Side-chain swaps in a minibinder against a Mycobacteriaceae DUF3349 domain-containing protein

Target, the DUF3349 domain-containing protein: MTDHELAVELLTVVFPDGCRVIEGAMAAGEDVAAVIDLVEQAALKSIPLPQNLVDAVAEFADDPAALDPDDIAAIREDLATIAALSGPGRSPIVGPLCSRAVCD

Starting binder: PDEGLSEEERRRKRERAHHYYLELAIPDSLEEIEWLKERASGELRRELEELERIFKALGEVLERHPELVEQIMAAHRPARKAVRMLRREIRRQ

Computed backbone of the complex, before any changes:
Amino acid sequence: MTDHELAVELLTVVFPDGCRVIEGAMAAGEDVAAVIDLVEQAALKSIPLPQNLVDAVAEFADDPAALDPDDIAAIREDLATIAALSGPGRSPIVGPLCSRAVCD
Amino acid sequence: PDEGLSEEERRRKRERAHHYYLELAIPDSLEEIEWLKERASGELRRELEELERIFKALGEVLERHPELVEQIMAAHRPARKAVRMLRREIRRQ
Repeated sequence: MTDHELAVELLTVVFPDGCRVIEGAMAAGEDVAAVIDLVEQAALKSIPLPQNLVDAVAEFADDPAALDPDDIAAIREDLATIAALSGPGRSPIVGPLCSRAVCD
Repeated sequence: PDEGLSEEERRRKRERAHHYYLELAIPDSLEEIEWLKERASGELRRELEELERIFKALGEVLERHPELVEQIMAAHRPARKAVRMLRREIRRQ
């Protein structure tokens, strides 16, 4: 699965109504950044991912050609959060990535 | 990479990148930094203020010098990564 194909599948799950910032990133060729952001958004919003996407993200994180160690660690932390989806009281420090990206 | 792309394809790619960074990515990062500053104090807040100045400068340069989009892309990546790492640190507190 290419980085672009992974970004498209993650986008469909995480933002089924679309997201201008991430779609713009993909159109600009920033598929790696899009994957990182989408995985983070899934974790922040407590969105479960199908197991095939979890596996694809884990493989993406194992390919160091495009990622440095900090990004790899962040992705793995987010995957652990997605795997542990439960419990109220999780603070939603969700940036304005897509709900406010093109507005004031 | 740009290898193998026609001149028209390279031009379109630069135009999409210019639009993305100027109109979407930089404004989004500035909004996120402002949101995070209200939830941070001390050293974390000062680091966010420095990043805010960086993103504002990137936007000003890109607006006046659209030919520098590739250089702006290269500078934006580490700055955006810094915002992500500070957000994670704020979440842990």

All structures and binding effects described here are computed predictions; none has been measured.

1. The first variant swaps Arg77 to Val and Arg88 to Glu in binder helix 3. Arg77 forms a salt bridge with target Glu30, while Arg88 bridges target Glu40, Glu77 and Asp78 and rests on Ala74. Predicted affinity falls, and the starting binder remains the working design. The pose shifts, Val77 finds no lasting partner, and Glu88 lies near target Glu77. Lost charge pairs and new repulsion may both contribute.

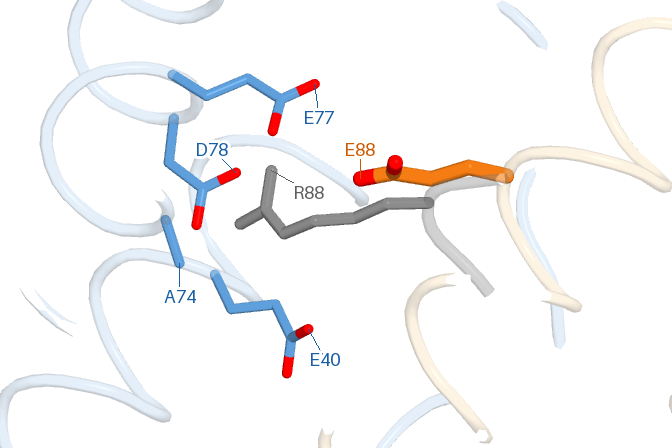
Arg88 to Glu, with the old side chain gray, the new one orange, and target Glu40, Ala74, Glu77 and Asp78 blue. Each close-up shows one of several predicted models, with close polar atoms joined by dashes; only those that persist from model to model count as bonds in the text.

2. Glu23 to Lys in helix 1 and Ile90 to Val in helix 3 replace residues with no stable target contact. The pair is predicted to be harmless but brings no gain, and is not kept. Val90 only grazes target Ile93 and Lys23 has no partner, suggesting that both positions are peripheral.

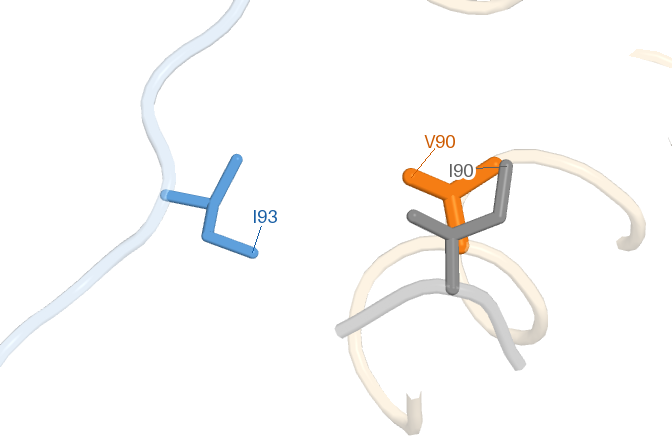
Ile90 to Val, with target Ile93.

3. Tyr20 to Glu in helix 1 comes with Arg84 to Val in helix 3. Tyr20 covers target Val21, Gly24, Ala25 and Ala28; Arg84 lies against target Ile36 and pairs with Asp71. This variant is predicted to bind far more weakly and is dropped. It cannot be placed reliably on the target, so its contacts are unknown. A carboxylate facing a nonpolar patch and the removal of a salt bridge are both plausible causes.

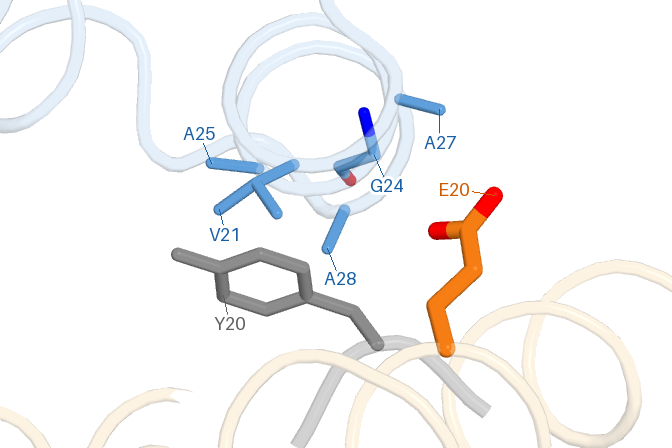
Tyr20 to Glu, with target Val21, Gly24, Ala25 and Ala28.

4. The swaps are Glu47 to Lys in helix 2 and Arg80 to His in helix 3. Glu47 has no regular target partner, and Arg80 only brushes target Asp37 and Leu97. Predicted affinity rises, and both enter the working design. Lys47 stays out of contact and His80 just reaches Asp37, so the contacts do not explain the gain.

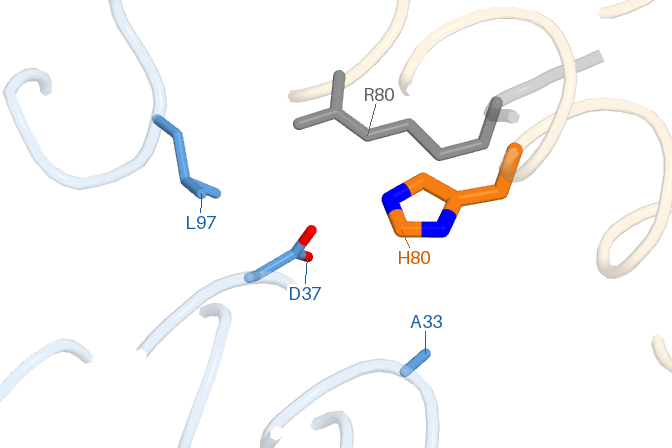
Arg80 to His, with target Ala33, Asp37 and Leu97.

5. Asp28 to Glu in helix 1 and Arg77 to Lys both preserve charge. Asp28 sits against target Val21, and Arg77 pairs with target Glu30. Together the swaps are predicted to be damaging, and neither is retained. Glu28 touches target Val21 and Leu97, but Lys77 hardly reaches Glu30. The shorter lysine may be less able to hold that salt bridge.

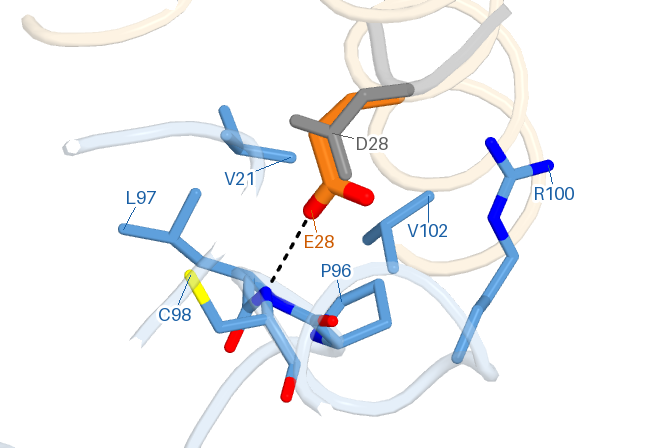
Asp28 to Glu, with target Val21, Leu97 and Arg100.

6. A single swap, Glu32 to Asp, shortens a helix 1 side chain that skims target Pro96. It is predicted to be advantageous and is carried forward. Asp32 forms a salt bridge with target Arg100, as does binder Asp28. Binder His80 also gains a hydrogen bond to target Asp37, and binder Arg91 a bridge to target Asp78. The shorter acid probably holds its charge in a better place to meet Arg100.

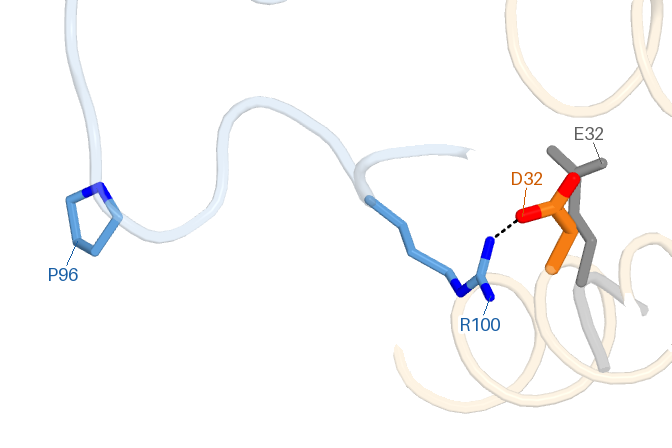
Glu32 to Asp, with target Pro96 and Arg100.

7. Tyr20 to Asn and Trp35 to Phe reduce two large helix 1 side chains. Tyr20 lies across target Val21, Gly24, Ala25 and Ala28, and Trp35 against target Ser99 and Arg100. The variant is predicted to bind more tightly and becomes the working design. Asn20 hydrogen-bonds to the backbone of target Gly24, while Phe35 has no persistent contact. Binder Lys81 and Met85 gain contacts with target Asp71, and binder Arg84 with target Asp37, although binder Tyr21 loses its hydrogen bond to target Glu30. Glycine leaves the backbone accessible, which may suit a small amide, but neither swap is tested alone.

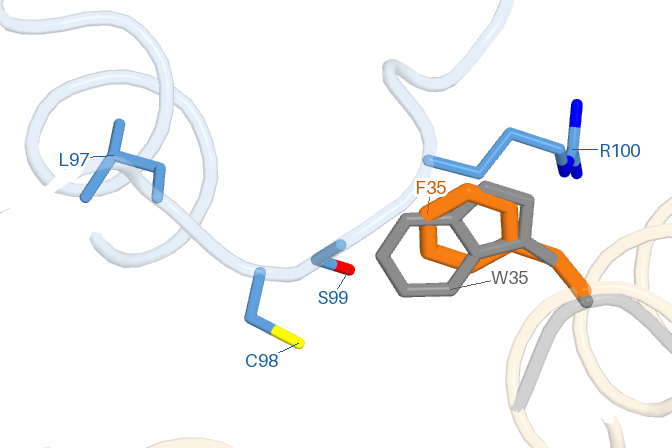
Trp35 to Phe, with target Cys98, Ser99 and Arg100.

8. Asn20 to Tyr is combined with Met73 to Tyr in helix 3. Asn20 bonds to the backbone of target Gly24, and Met73 lightly touches target Ala28 and Glu30. Predicted affinity falls sharply, so the working design stands. Tyr20 regains its nonpolar patch and Tyr73 leans on Glu30, but the backbone bond disappears, as does the bridge from binder Arg91 to target Asp78. The added bulk may disturb how the helices seat, with either ring possibly responsible.

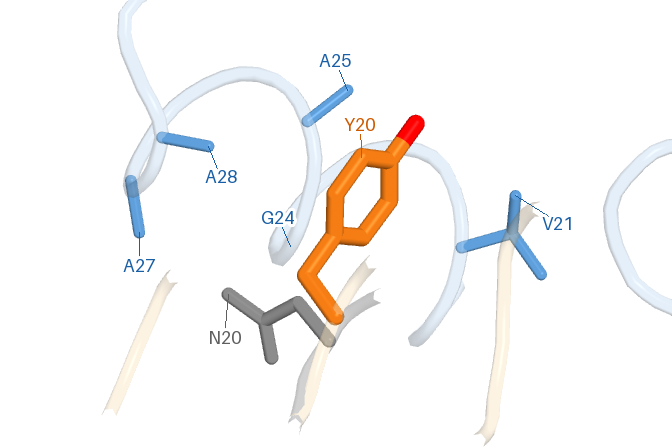
Asn20 to Tyr, with target Val21, Gly24, Ala25 and Ala28.

9. Asp28 to Leu and Glu31 to Lys replace two helix 1 acids, the first touching target Val21 and the second paired with target Arg100. The combination is predicted to be very harmful and is discarded. Leu28 contacts Val21, and both new residues reach target Pro96, but position 31 no longer bridges to Arg100. This stretch of the binder probably needs negative charge opposite that arginine.

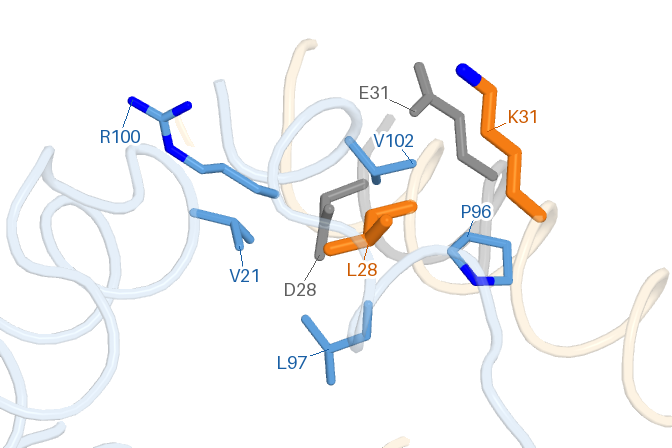
Asp28 to Leu and Glu31 to Lys, with target Val21, Pro96 and Arg100.

10. Asp28 to Ile changes only the acid lying against target Val21. The resulting binder is predicted to bind much more weakly and is set aside. Ile28 still touches Val21, so that contact does not account for the loss. Since Asp28 can pair with target Arg100, as in variant 6, its charge may matter more than added hydrophobic surface.

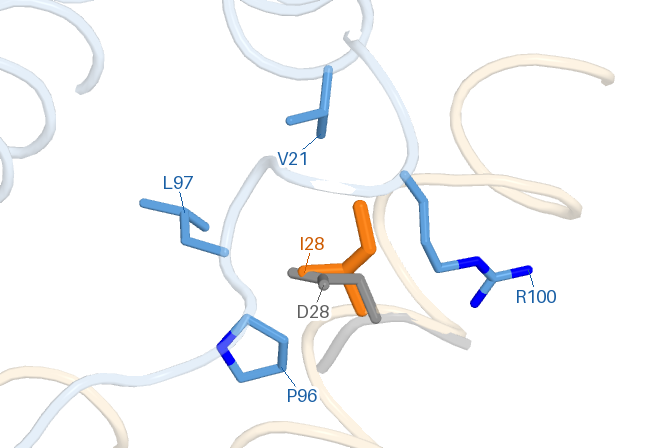
Asp28 to Ile, with the old binder overlaid on the new pose beside target Val21, Pro96, Leu97 and Arg100.

11. Arg88 to Glu and Arg91 to Val alter the end of helix 3. Arg88 bonds to the backbone of target Ala74 and bridges Glu77 and Asp78; Arg91 bridges target Glu40 and Asp78 and touches Leu44. Predicted affinity falls steeply, and the swaps are rejected. No dependable pose emerges. Removing two positive charges and adding a negative one likely makes this end a poor match for the acidic surface.

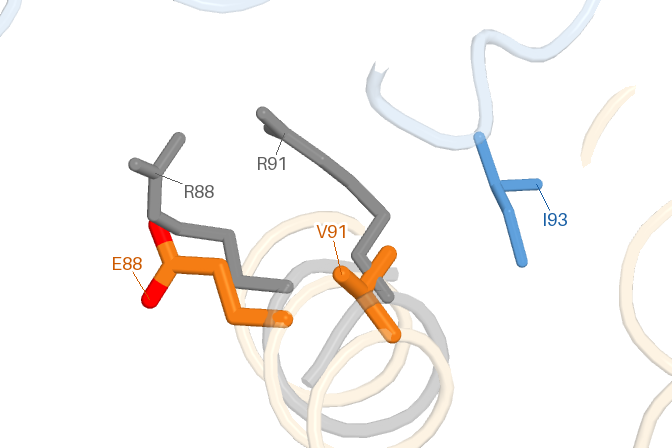
Arg88 to Glu and Arg91 to Val, with the old binder overlaid on the new pose and target Ile93 drawn.

12. Glu15 to Ala and Glu23 to Ile remove helix 1 acids that make no sustained target contact. The pair is predicted to be helpful and joins the working design. Neither new residue engages the target, but binder Ala17 and His18 now meet target Ala28, and His18 hydrogen-bonds to target Glu30. The effect appears indirect, perhaps through helix seating or reduced repulsion from an acidic target.

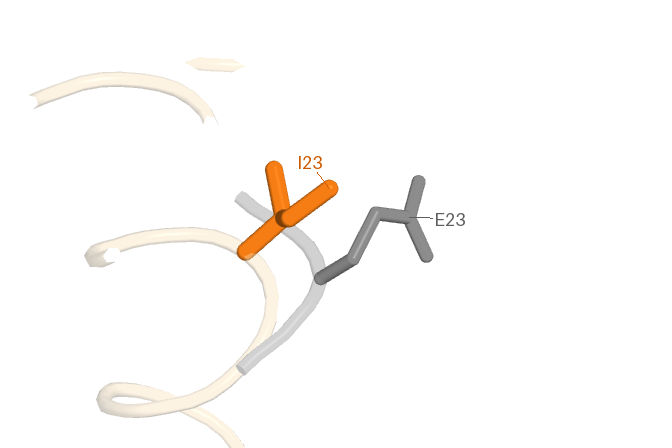
Glu23 to Ile, with no target residue near enough to draw.

13. His80 to Tyr enlarges a ring that touches and hydrogen-bonds to target Asp37. Predicted affinity is essentially unchanged, and His80 stays. Tyr80 bonds to both target Asp37 and Arg100, but binder Glu31 loses its bridge to Arg100 and binder Arg84 its bridge to Asp37. The new bonds seem to replace existing ones without adding to them.

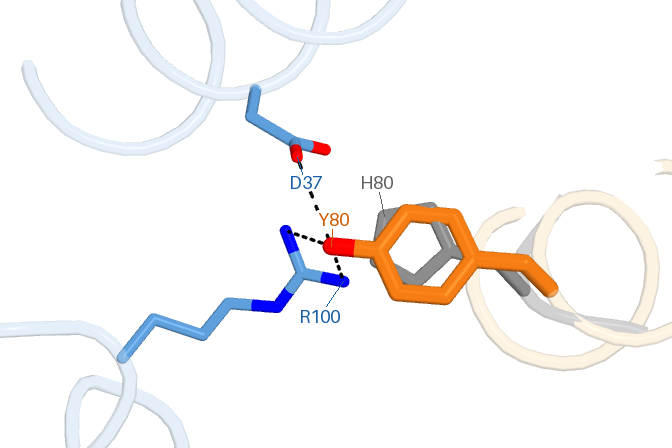
His80 to Tyr, with target Asp37 and Arg100.

14. Arg77 to Lys and His80 to Phe change the partners of target Glu30 and Asp37, respectively. This variant is predicted to bind more weakly and is not adopted. Lys77 keeps the salt bridge here, whereas Phe80 cannot supply the hydrogen bond and scarcely meets Asp37. That lost bond may matter, but Lys77 also appears in variant 5, so arginine may be preferred even when lysine reaches Glu30.

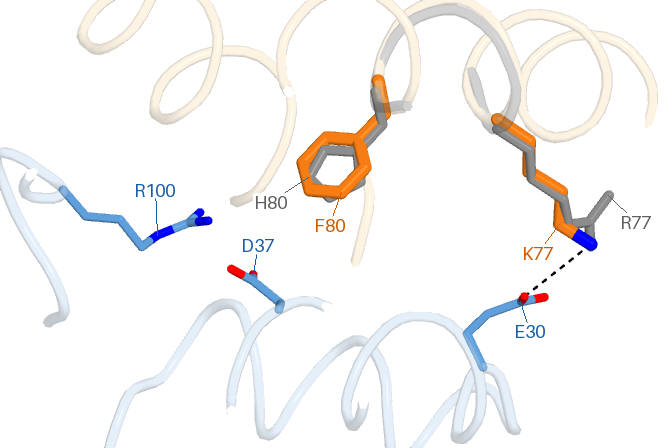
His80 to Phe and Arg77 to Lys, with target Glu30, Asp37 and Arg100.

15. Pro1 to Asn, at the binder's terminus, accompanies Arg87 to Asn in helix 3. Pro1 has no target partner, while Arg87 bridges target Glu40. The swaps are predicted to be tolerated, without benefit, and are left out. Asn87 only brushes target Glu40 and Leu44, but binder Arg88 picks up Glu40, which may compensate.

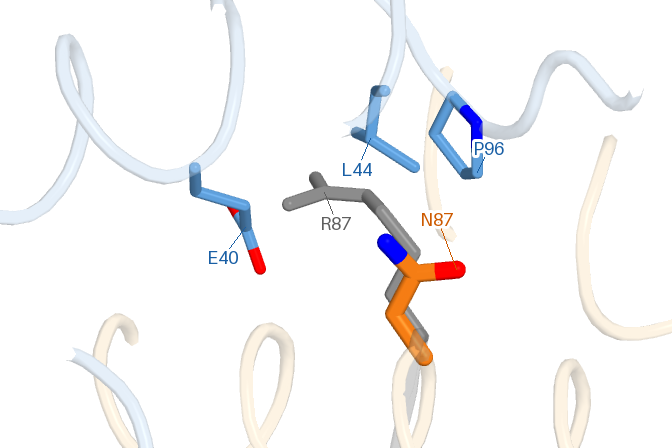
Arg87 to Asn, with target Glu40, Leu44 and Pro96.

16. Arg39 to Leu in helix 1 is paired with His80 to Tyr. Arg39 makes no lasting contact, and His80 bonds to target Asp37. Predicted affinity holds level, leaving the working design as it is. Leu39 grazes target Ile93, and Tyr80 repeats the apparently even exchange of variant 13, gaining a bond to target Arg100 as neighbouring salt bridges are lost.

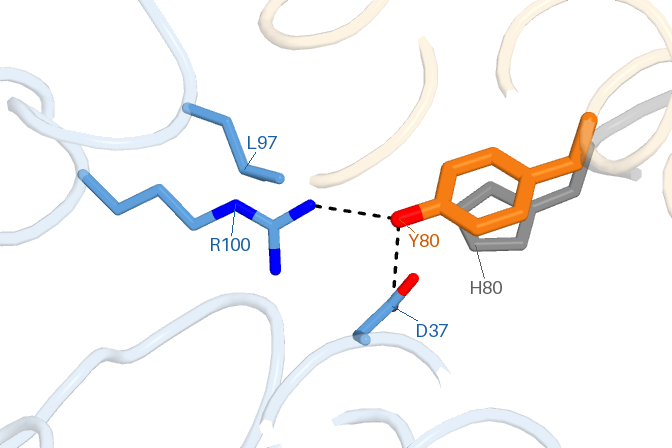
His80 to Tyr, with target Asp37, Leu97 and Arg100.

17. The swaps are Asp28 to Glu and Arg88 to Ala. In the working design, Asp28 touches target Val21 and Val102 and holds Arg100 through a salt bridge and a backbone hydrogen bond; Arg88 contacts target Ala74, Glu77 and Asp78. The pair is predicted to be harmless, though no better, and is not kept. Glu28 retains Val21 and the Arg100 bridge. Ala88 loses contact, while binder Met85 reaches Ala74. A neutral residue at 88 thus seems easier to accommodate than the acid of variants 1 and 11, although each case includes another swap.

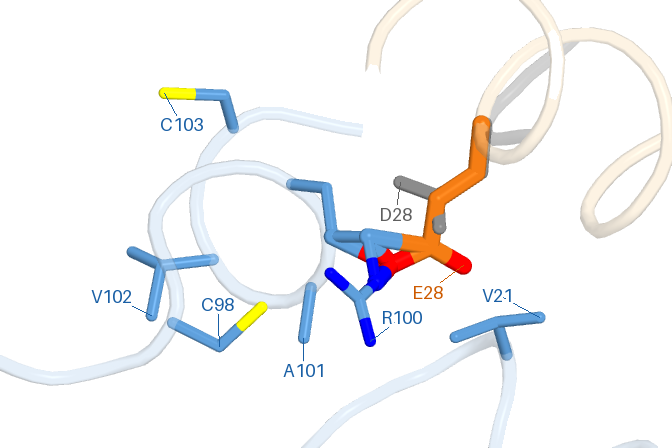
Asp28 to Glu, with target Val21, Arg100 and Val102.

18. Phe35 to Asp and Met85 to Tyr replace a helix 1 residue lying on target Cys98 and Ser99 and a helix 3 residue lying on target Asp70 and Asp71. Predicted affinity stays about the same, and neither swap is adopted. Both new side chains lack stable contacts, suggesting that packing at these positions contributes little.

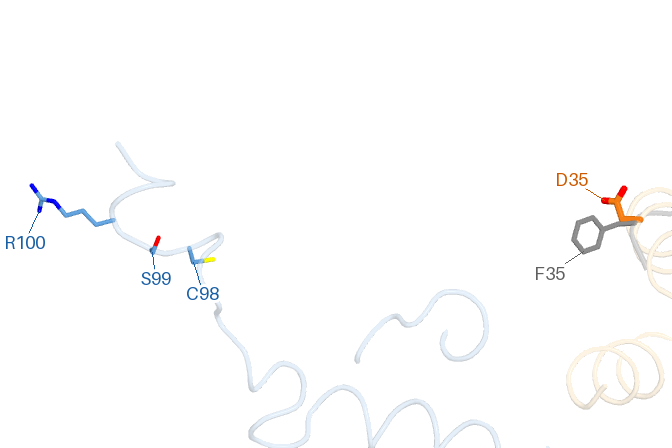
Phe35 to Asp, with target Cys98, Ser99 and Arg100.

The best design overall is variant 12, which is predicted to bind far more tightly than the starting binder. It carries Glu15 to Ala, Tyr20 to Asn, Glu23 to Ile, Glu32 to Asp, Trp35 to Phe, Glu47 to Lys and Arg80 to His.

Final binder: PDEGLSEEERRRKRARAHHNYLILAIPDSLEDIEFLKERASGELRRKLEELERIFKALGEVLERHPELVEQIMAAHRPAHKAVRMLRREIRRQ

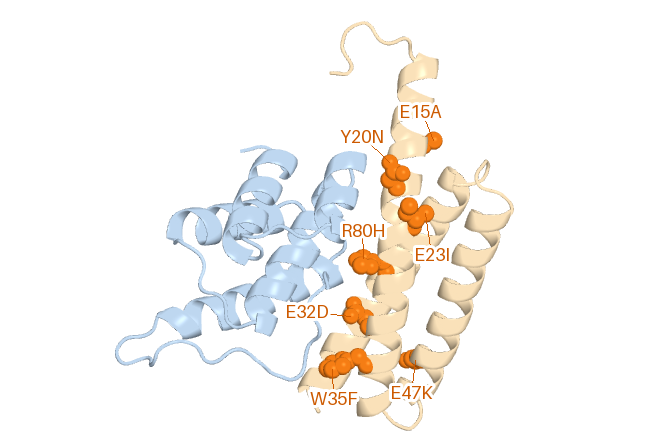
The final complex, with the target pale blue, the binder pale orange and the side chains that differ from the start as orange spheres.

The predictions favor a binder with two oppositely charged contact regions. On helix 1, they favor acids around target Arg100: Asp at 32, and Asp or possibly Glu at 28, while the bridge from binder Glu31 can be lost at little cost. Position 20 appears to suit a small polar residue that can bond to the backbone of target Gly24, though that evidence comes from paired swaps, as does the preference for uncharged residues at 15 and 23.

On helix 3, the predictions favor basic side chains facing the target's acids: Arg77 opposite target Glu30, Lys81 opposite target Asp68, Asp70 and Asp71, and Arg84 opposite target Asp37 and Asp71. A hydrogen-bonding ring, His or Tyr, suits position 80. Binder arginines 87, 88, 91 and 92 line the target surface around Glu40, Leu44, Glu77 and Asp78, with apparent room to neutralize either 87 or 88. The clearest thing to avoid is a hydrophobic residue at 28. Paired swaps also argue against acids at 20 or 88, tyrosines at both 20 and 73, and replacing Arg77.